# Minibinder designs against a Nudix hydrolase domain-containing protein

Target sequence: MYPRAKAFGIAIHHGRLLVQEYHTGDETYYRPLGGSIELGEKSAHTVIREFQEELHTEVEITNYLGCLENIFHLDGEIGHEIIQLYSLRLLDTSLYEMEKMNIQDEQTVSYAKWIPITAFIQKEKVLYPDGILNYIQKKKDEIL

Starting binder: QTESELEDFIDDILFELFIAKKRKISKKDKEKIAEKIEEKLKKKFKPSSPLFPRAQRILARFLQ

Here is the predicted structure of the unmutated complex.
């Protein structure tokens, strides 16, 4: 097994972050949209492809935010993700007005939502991977 | 169906199970979580896939 190479897209609208909602047991948690980088694919294109597949929208990549490493342990197993982060704008502007969006995946029913970034900062809602808020807050500061 | 897709599935279930174990969960709840994951594994991947046994071992350890 190798570290998994991934890319996530960061979309922000009126202080809200676009995230996928996940459930396991009684826990609800959130991650940005994106996916695994395919062999021969640049990571910015991974984000473009994943948004087309999952939300049926074109996107405009606006900035490279950096590389985040996510390492976690379960029962002697190691999870290891190397994540390229990009900010972006959705070209299907109707999605900015939706509270809940169906994520199109072959075998999973799930939703994307606009969640206030303050809910993640205040730990009212759990955003993964750990440390991603640093990249999001840096982008916010640069815009202000 | 590719080995890369099964590797992604393994990464996803490792993370899901990691989150689930952050607090005490009952044996019944562990069994429900593992059953759902095993169902997805069997529907999407053939048992002959190289990493299929690793996914099953991860589930077995989680249930202990």
């Amino acid at each position: 097994m190798y570290p998994r190479a991934k890319a996530f897209g960061i979309a922000i609208h009126h202080g809200r972050l676009l995230v996928q909602e996940y459930h396991t047991g009684d826990e609800t948690y959130y991650r940005p949209l994106g996916g695994s980088i395919e062999l021969g694919e640049k990571s910015a294109h991974t984000v473009i492809r994943e948004f087309q597949e999952e939300l049926h929208t074109e996107v405009e990549i606006t900035n490279y935010l950096g590389c985040l490493e996510n390492i976690f342990h379960l029962d002697g197993e190691i999870g290891h993700e190397i994540i390229q982060l990009y900010s972006l704008r959705l070209l299907d502007t109707s999605l900015y007005e939706m509270e809940k969006m169906n994520i199109q995946d072959e075998q999973t029913v799930s939703y994307a939502k606009w969640i206030p970034i303050t809910a993640f900062i205040q730990k009212e809602k759990v955003l993964y991977p750990d440390g991603i808020l640093n990249y999001i807050q840096k982008k916010k500061d640069e815009i202000l | 169906q590719t080995e890369s897709e099964l590797e992604d599935f393994i990464d996803d279930i490792l993370f899901e199970l990691f989150i689930a174990k952050k607090r005490k969960i009952s044996k019944k709840d562990k069994e429900k979580i593992a059953e759902k994951i095993e169902e997805k594994l069997k529907k999407k991947f053939k048992p002959s896939s190289p990493l299929f046994p690793r996914a099953q071992r991860i589930l077995a350890r989680f249930l202990q």

All structures and outcomes here were computed, and none was tested experimentally.

## E16R, K21R, K44R, L51D

The design with E16R, K21R, K44R and L51D scored below the starting binder, which remained the incumbent. In binder helix 1, Glu16 had rested against target Thr24, whereas the longer, positive Arg16 only grazed target Tyr29. Binder Ile19 and Ala20 also left Thr24, and binder Arg44 lost the lysine's contact with target Gln107. Binder Arg21 preserved the salt bridge to target Asp75, and position 51 stayed outside the interface.

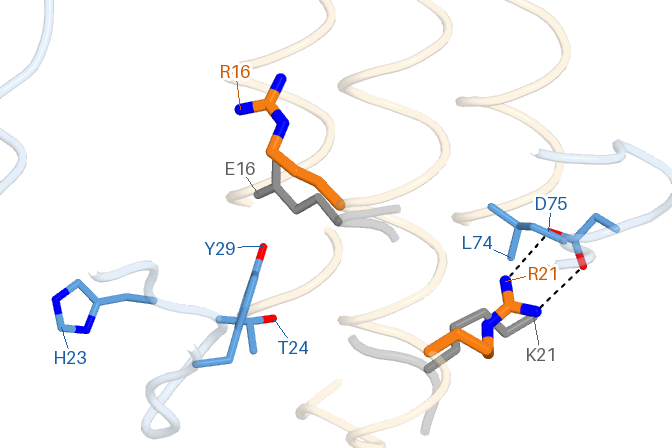
K21R and E16R near target Thr24, Tyr29, Leu74 and Asp75, with old side chains gray, new ones orange and target residues blue. These views use one predicted model apiece and draw its polar contacts as dashes; the text goes by what most predictions agree on, which may be fewer bonds.

## S4D, E16G, A20I

With S4D, E16G and A20I, predicted binding was weaker. Binder Ile20 reached target Glu27 as well as Thr24, but Gly16 largely gave up Thr24, and Asp4, like the serine, only skimmed target Arg4. Binder Asp12 lost its salt bridge to target Lys6. Glycine may also have loosened helix 1.

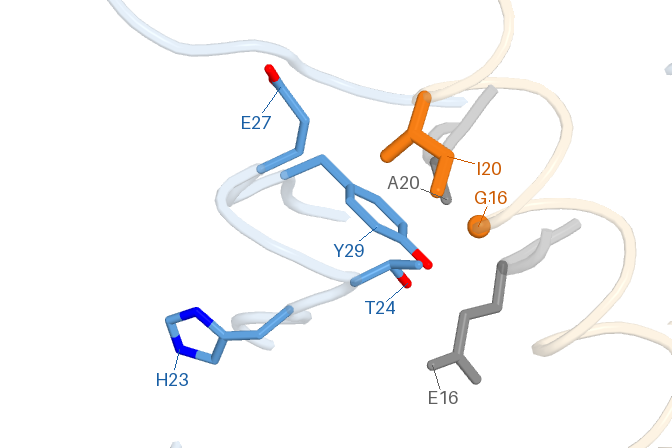
E16G and A20I beside target His23, Thr24, Glu27 and Tyr29.

## D8L, K40E, L51I, F62S

Combining D8L, K40E, L51I and F62S gave a design predicted to bind far worse, with no reliable placement on the target. Binder Asp8 had formed a salt bridge with target Arg4 and a hydrogen bond with target Ser36, and a leucine side chain can make neither. The other replaced residues had made little or no contact, although losing Phe62 could have affected the binder's fold.

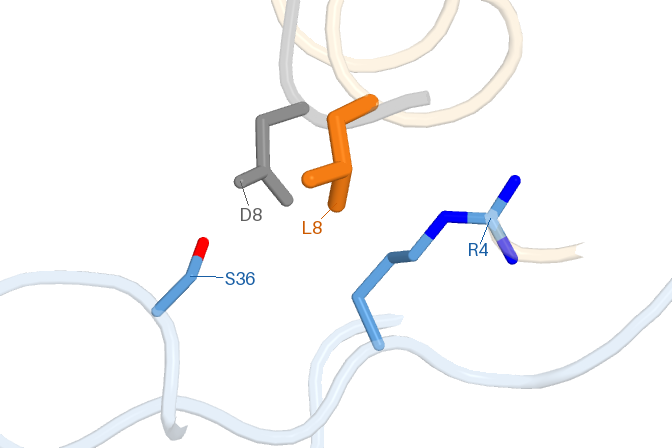
D8L with target Arg4 and Ser36.

## F15M, F18M, A20L, I33S

F15M, F18M, A20L and I33S together scored below the incumbent. Binder Phe15 had lain against target Tyr29, Arg31, Phe72 and Tyr128, and Met15 kept only Phe72 and Tyr128. Binder Met18 still met target Phe72 and Leu20 still met target Thr24, while Ser33 drew back from target Gly25. Flexible methionines may have filled this largely aromatic patch less snugly than the rings had.

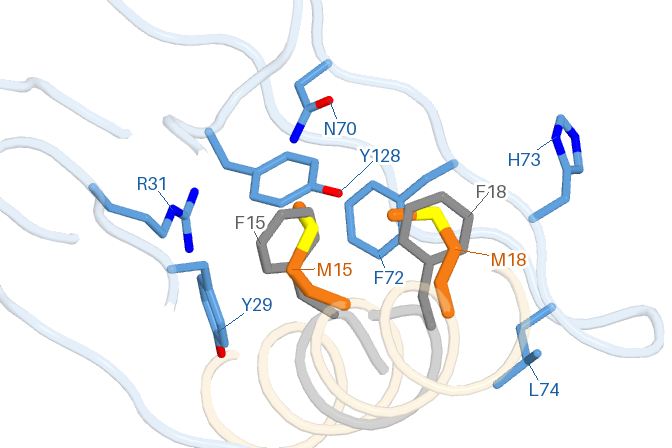
F15M and F18M among target Tyr29, Arg31, Phe72 and Tyr128.

## K22R, K24G, I33L

The design carrying K22R, K24G and I33L was predicted to bind better and became the incumbent. Binder Lys22 had hydrogen-bonded to target Tyr128, whereas Arg22 formed a salt bridge with target Asp130. Gly24, in the binder loop after helix 1, made no lasting contact, but its neighbor Ile25 now lay against target Thr24. Binder Leu33 brushed Thr24 in place of Gly25. Either the new charge pair or a more flexible loop could have helped.

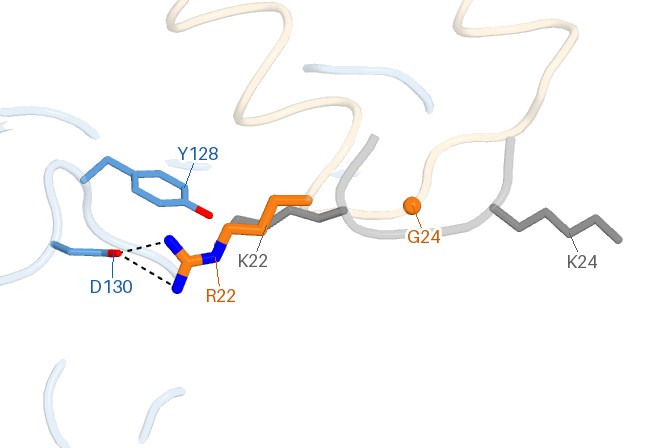
K22R and K24G, shown with target Tyr128 and Asp130.

## D8Q, L14F, F15L, K21M

After D8Q, L14F, F15L and K21M, predicted binding was much weaker and the binder's position uncertain. The replacements removed the charges that had paired with target Arg4 and Asp75. They also reshaped binder residues 14 and 15, both of which had leaned on target Phe72. Polar and hydrophobic contacts were thus disturbed at once.

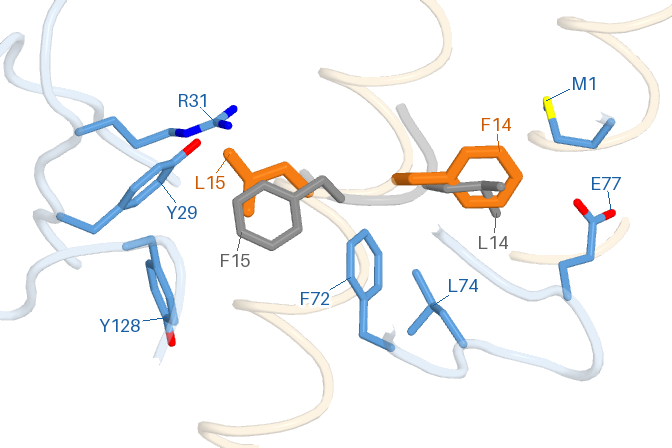
L14F and F15L near target Arg31, Phe72, Leu74 and Tyr128.

## K32R, K36R, K40S

K32R, K36R and K40S, all in binder helix 2, left the design about level with the incumbent and were not kept. Neither arginine engaged the target steadily. Binder Ser40 turned a glancing contact with target Gln107 into a hydrogen bond, apparently of little value at this edge of the interface.

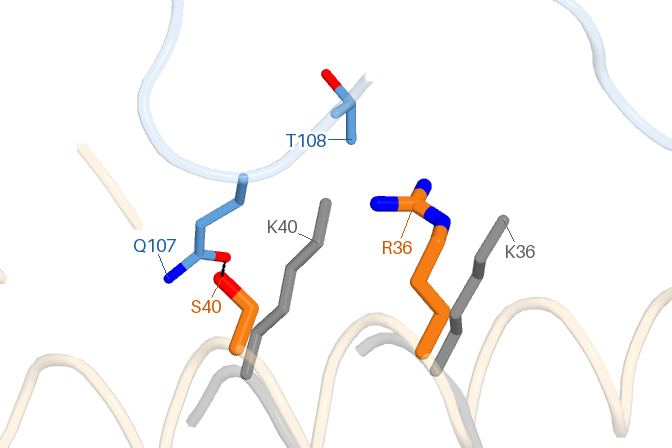
K40S and K36R with target Gln107 and Thr108.

## I19E, A20L, R22S, R54Y

The design with I19E, A20L, R22S and R54Y scored far below the incumbent and could not be placed confidently. Binder Ile19 had nestled against target Tyr29 and Tyr128, where a carboxylate would probably be costly to bury. Replacing binder Arg22 and Arg54 also removed the charges that had paired with target Asp130 and Glu77, while Leu20 added bulk near target Thr24.

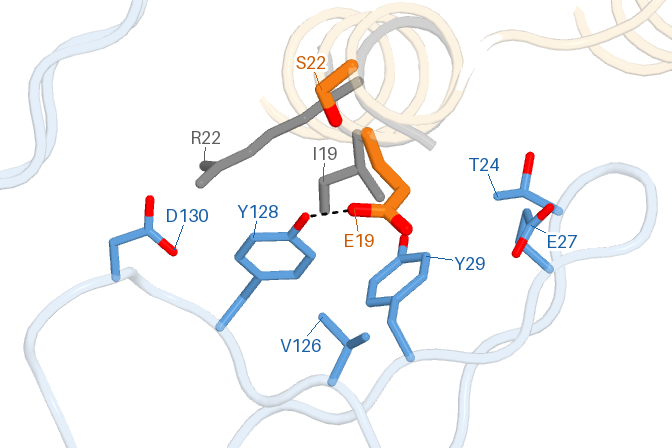
I19E and R22S near target Tyr29, Tyr128 and Asp130.

## S4Q, D8T, A20S, I58R

S4Q, D8T, A20S and I58R made predicted binding much weaker, leaving no trustworthy pose. Binder Thr8 could not reproduce the aspartate's salt bridge to target Arg4. In helix 3, Ile58 had rested against target Glu77, and although arginine might seem a natural partner for that acid, the combination showed no benefit. Binder residues 4 and 20 had touched the target only lightly.

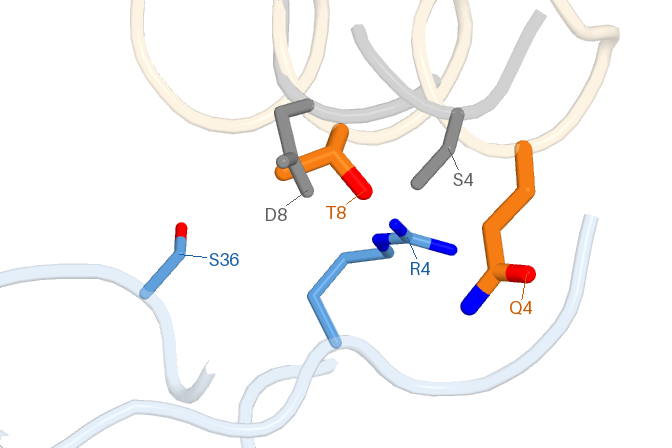
D8T and S4Q with target Arg4 and Ser36, the variant laid onto the earlier design's pose.

## D8N, F15I, R23I, D29T

With D8N, F15I, R23I and D29T, predicted binding was essentially unchanged, and the incumbent stayed. Binder Asn8 hydrogen-bonded to target Arg4, suggesting that a polar group shaped like aspartate could stand in for the charge. Binder Ile15 kept target Phe72 and Tyr128, and Phe18 now reached Tyr128 too. Binder Ile23 stayed against target Glu27 without a salt bridge, while Thr29 removed a negative charge near target Asp26.

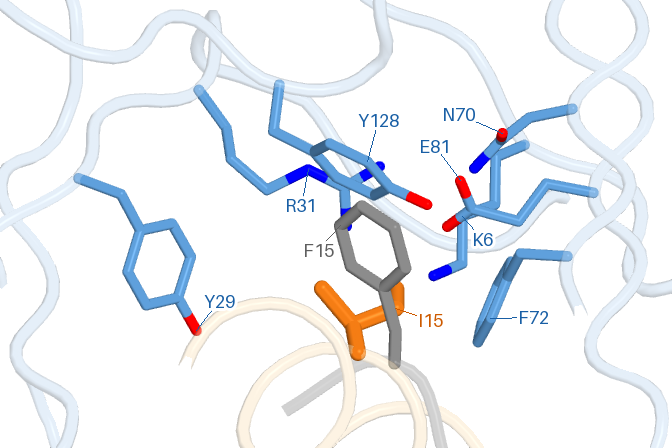
F15I among target Tyr29, Arg31, Phe72 and Tyr128.

## D11H, D29G, R61K

A design bearing D11H, D29G and R61K was predicted to bind worse. Binder His11 spread onto target Phe72, Gly79 and His80, hydrogen-bonding to the His80 backbone, but lacked the aspartate's salt bridge to target Lys6. Binder Gly29 left target Gly25, and Lys61 traded a salt bridge with target Glu77 for contact with Asp75. The lost charge pairs may have outweighed the histidine's wider reach.

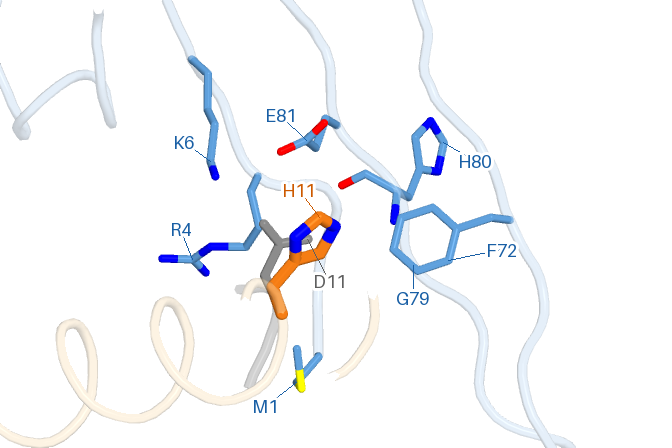
D11H with target Arg4, Lys6, Phe72, His80 and Glu81.

## E7K, I19V, A20R, I25L

Predicted binding was far weaker with E7K, I19V, A20R and I25L, and no dependable pose emerged. Binder Glu7 had paired with target Arg4, so lysine probably turned attraction into repulsion. Binder Val19 offered less surface to target Tyr29 and Tyr128, and the other replacements altered residues bordering target Thr24.

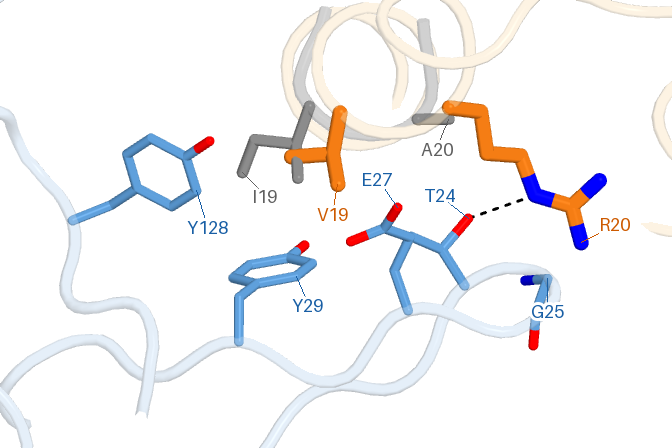
I19V and A20R near target Thr24, Glu27, Tyr29 and Tyr128.

## D11E, L17F, L33V

D11E, L17F and L33V yielded a design that scored far below the incumbent. Binder Glu11 hydrogen-bonded to the backbone of target His80, but lost the salt bridge to target Lys6 while remaining near the like-charged Glu81. Aspartate's shorter reach may have suited this spot better. Binder Phe17 still met target Leu74, and Val33 settled against target Thr24, so the contacts only partly explained so large a drop.

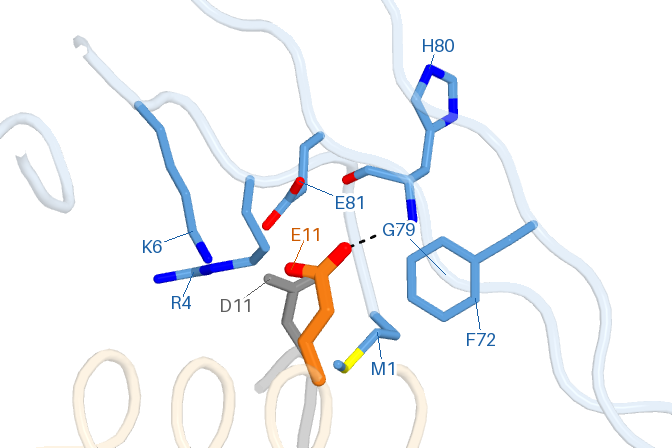
D11E with target Arg4, Lys6, His80 and Glu81.

## F15V, R23L, K32R, R61K

With F15V, R23L, K32R and R61K, the design scored above the incumbent and replaced it. Though smaller than phenylalanine, binder Val15 held target Arg31, Phe72 and Tyr128, exchanging Pro129 for Tyr29. Binder Phe18 gained target Tyr128, and Glu16 gained a backbone hydrogen bond with target Thr24, so a compact residue at 15 may have let helix 1 sit closer.

Binder Leu23 stayed against target Glu27 without the salt bridge, Lys61 kept the bridge to target Glu77, and Arg32 made no steady contact. No replacement could be credited alone.

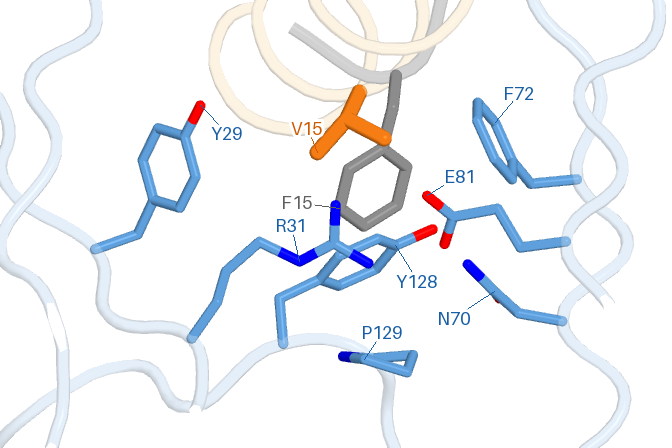
F15V among target Tyr29, Arg31, Phe72, Tyr128 and Pro129.

## E16A, K21E, R22I

The design with E16A, K21E and R22I was predicted to bind about as well as the incumbent, which was retained. Binder Ala16 preserved the backbone hydrogen bond with target Thr24. Binder Glu21 still lay against target Leu74 but now faced Asp75 with a like charge, and Ile22 let go of target Asp130. These peripheral salt bridges therefore seemed dispensable, which cast doubt on Arg22 as the source of the earlier gain.

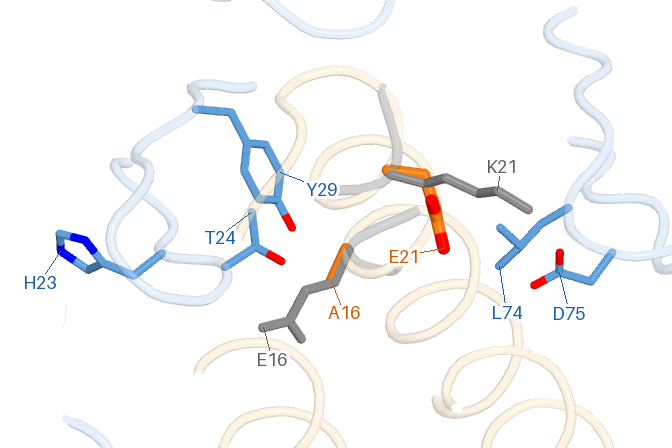
E16A and K21E near target Thr24, Leu74 and Asp75.

## E7V, F18L, I19V, A20P

E7V, F18L, I19V and A20P were together predicted to bind much worse, and the binder had no well-defined placement. Binder Val7 could not pair with target Arg4, while Leu18 and Val19 shrank side chains that had covered the target's aromatic patch. Proline at 20 probably also distorted helix 1, since it cannot donate a backbone hydrogen bond.

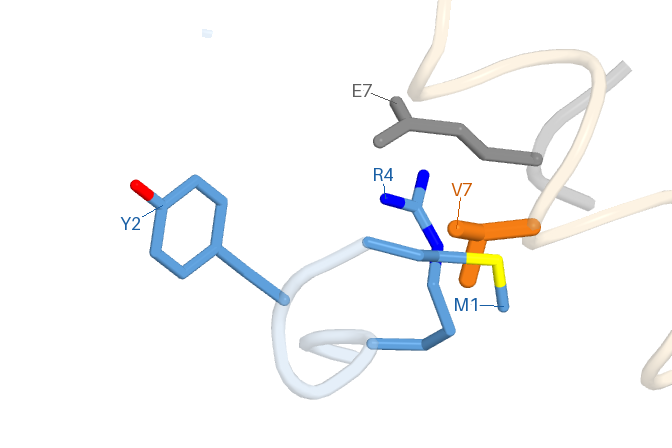
E7V with target Met1, Tyr2 and Arg4, the variant laid onto the earlier design's pose.

## E7Y, I10G, I19L, I58F

Introducing E7Y, I10G, I19L and I58F put the design's score far below the incumbent's. Binder Tyr7 reached target Tyr2 and made a backbone hydrogen bond with Arg4, but gave up the glutamate's salt bridge. Binder Gly10 lost target Met1 and may have destabilized the helix. Binder Leu19 kept target Tyr29 and Tyr128 but left Thr24. The added contact between binder Phe58 and target Leu74 evidently did not compensate.

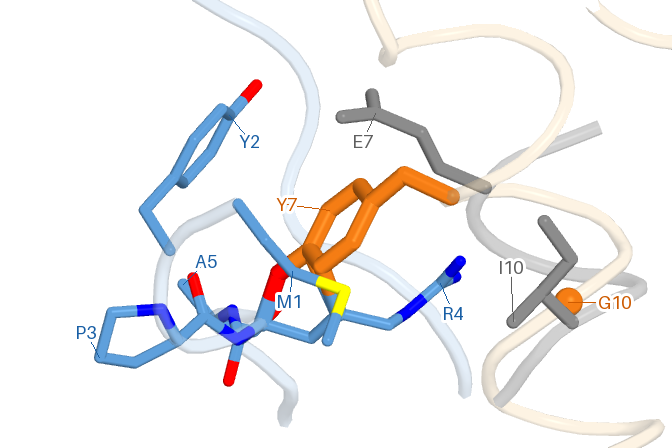
E7Y and I10G beside target Met1, Tyr2 and Arg4.

## L14A, V15L, L17F, F18M

For L14A, V15L, L17F and F18M, predicted binding was much weaker. Binder residues 14, 15 and 18 all still met target Phe72, and Phe17 met target Leu74. However, Leu15 lost target Tyr29 and Tyr128, and Met18 lost Tyr128 too. Uncovering these tyrosines plausibly contributed to the drop.

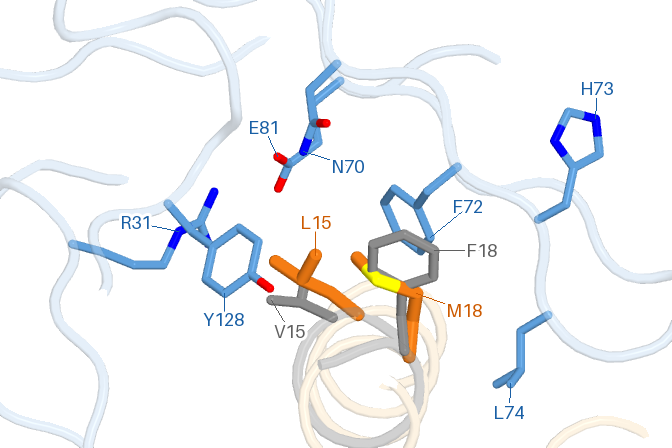
V15L and F18M among target Arg31, Phe72 and Tyr128.

## The final design

The best design carried F15V, K22R, R23L, K24G, K32R, I33L and R61K. It was predicted to bind far better than the starting binder, with a confidently modelled interface.

Final sequence: QTESELEDFIDDILVELFIAKRLGISKKDKERLAEKIEEKLKKKFKPSSPLFPRAQRILAKFLQ

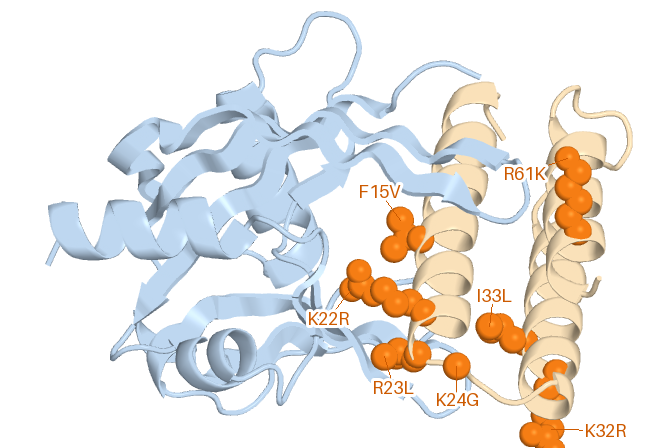
The final complex, with the target pale blue, the binder pale orange and side chains that differ from the start as orange spheres.

## What the target wants from a binder

Replacements always came in groups, so preferences at single positions remain inferences. The predictions favored a helix presenting Leu14, Val15, Leu17, Phe18 and Ile19 to target Tyr29, Phe72, Leu74 and Tyr128. At binder position 15, beta-branched valine or isoleucine was accommodated, whereas designs with leucine or methionine scored lower. Every design that changed binder residue 14, 17, 18 or 19, or replaced the small Ala20 beside target Thr24, also scored lower.

Target Arg4 and Lys6 favored an acidic cluster of binder Glu7, Asp8, Asp11 and Asp12, with asparagine tolerated at 8. From helix 3, Arg54, Ile58 and a basic residue at 61 met target Glu77. Binder positions 21 to 23 and the helix 2 lysines at 32, 36 and 40 were more permissive.

The predictions argued against glycine or proline within helix 1, a charge at binder position 19, and larger side chains that gained contacts at the expense of the salt bridges from binder Glu7 and Asp11.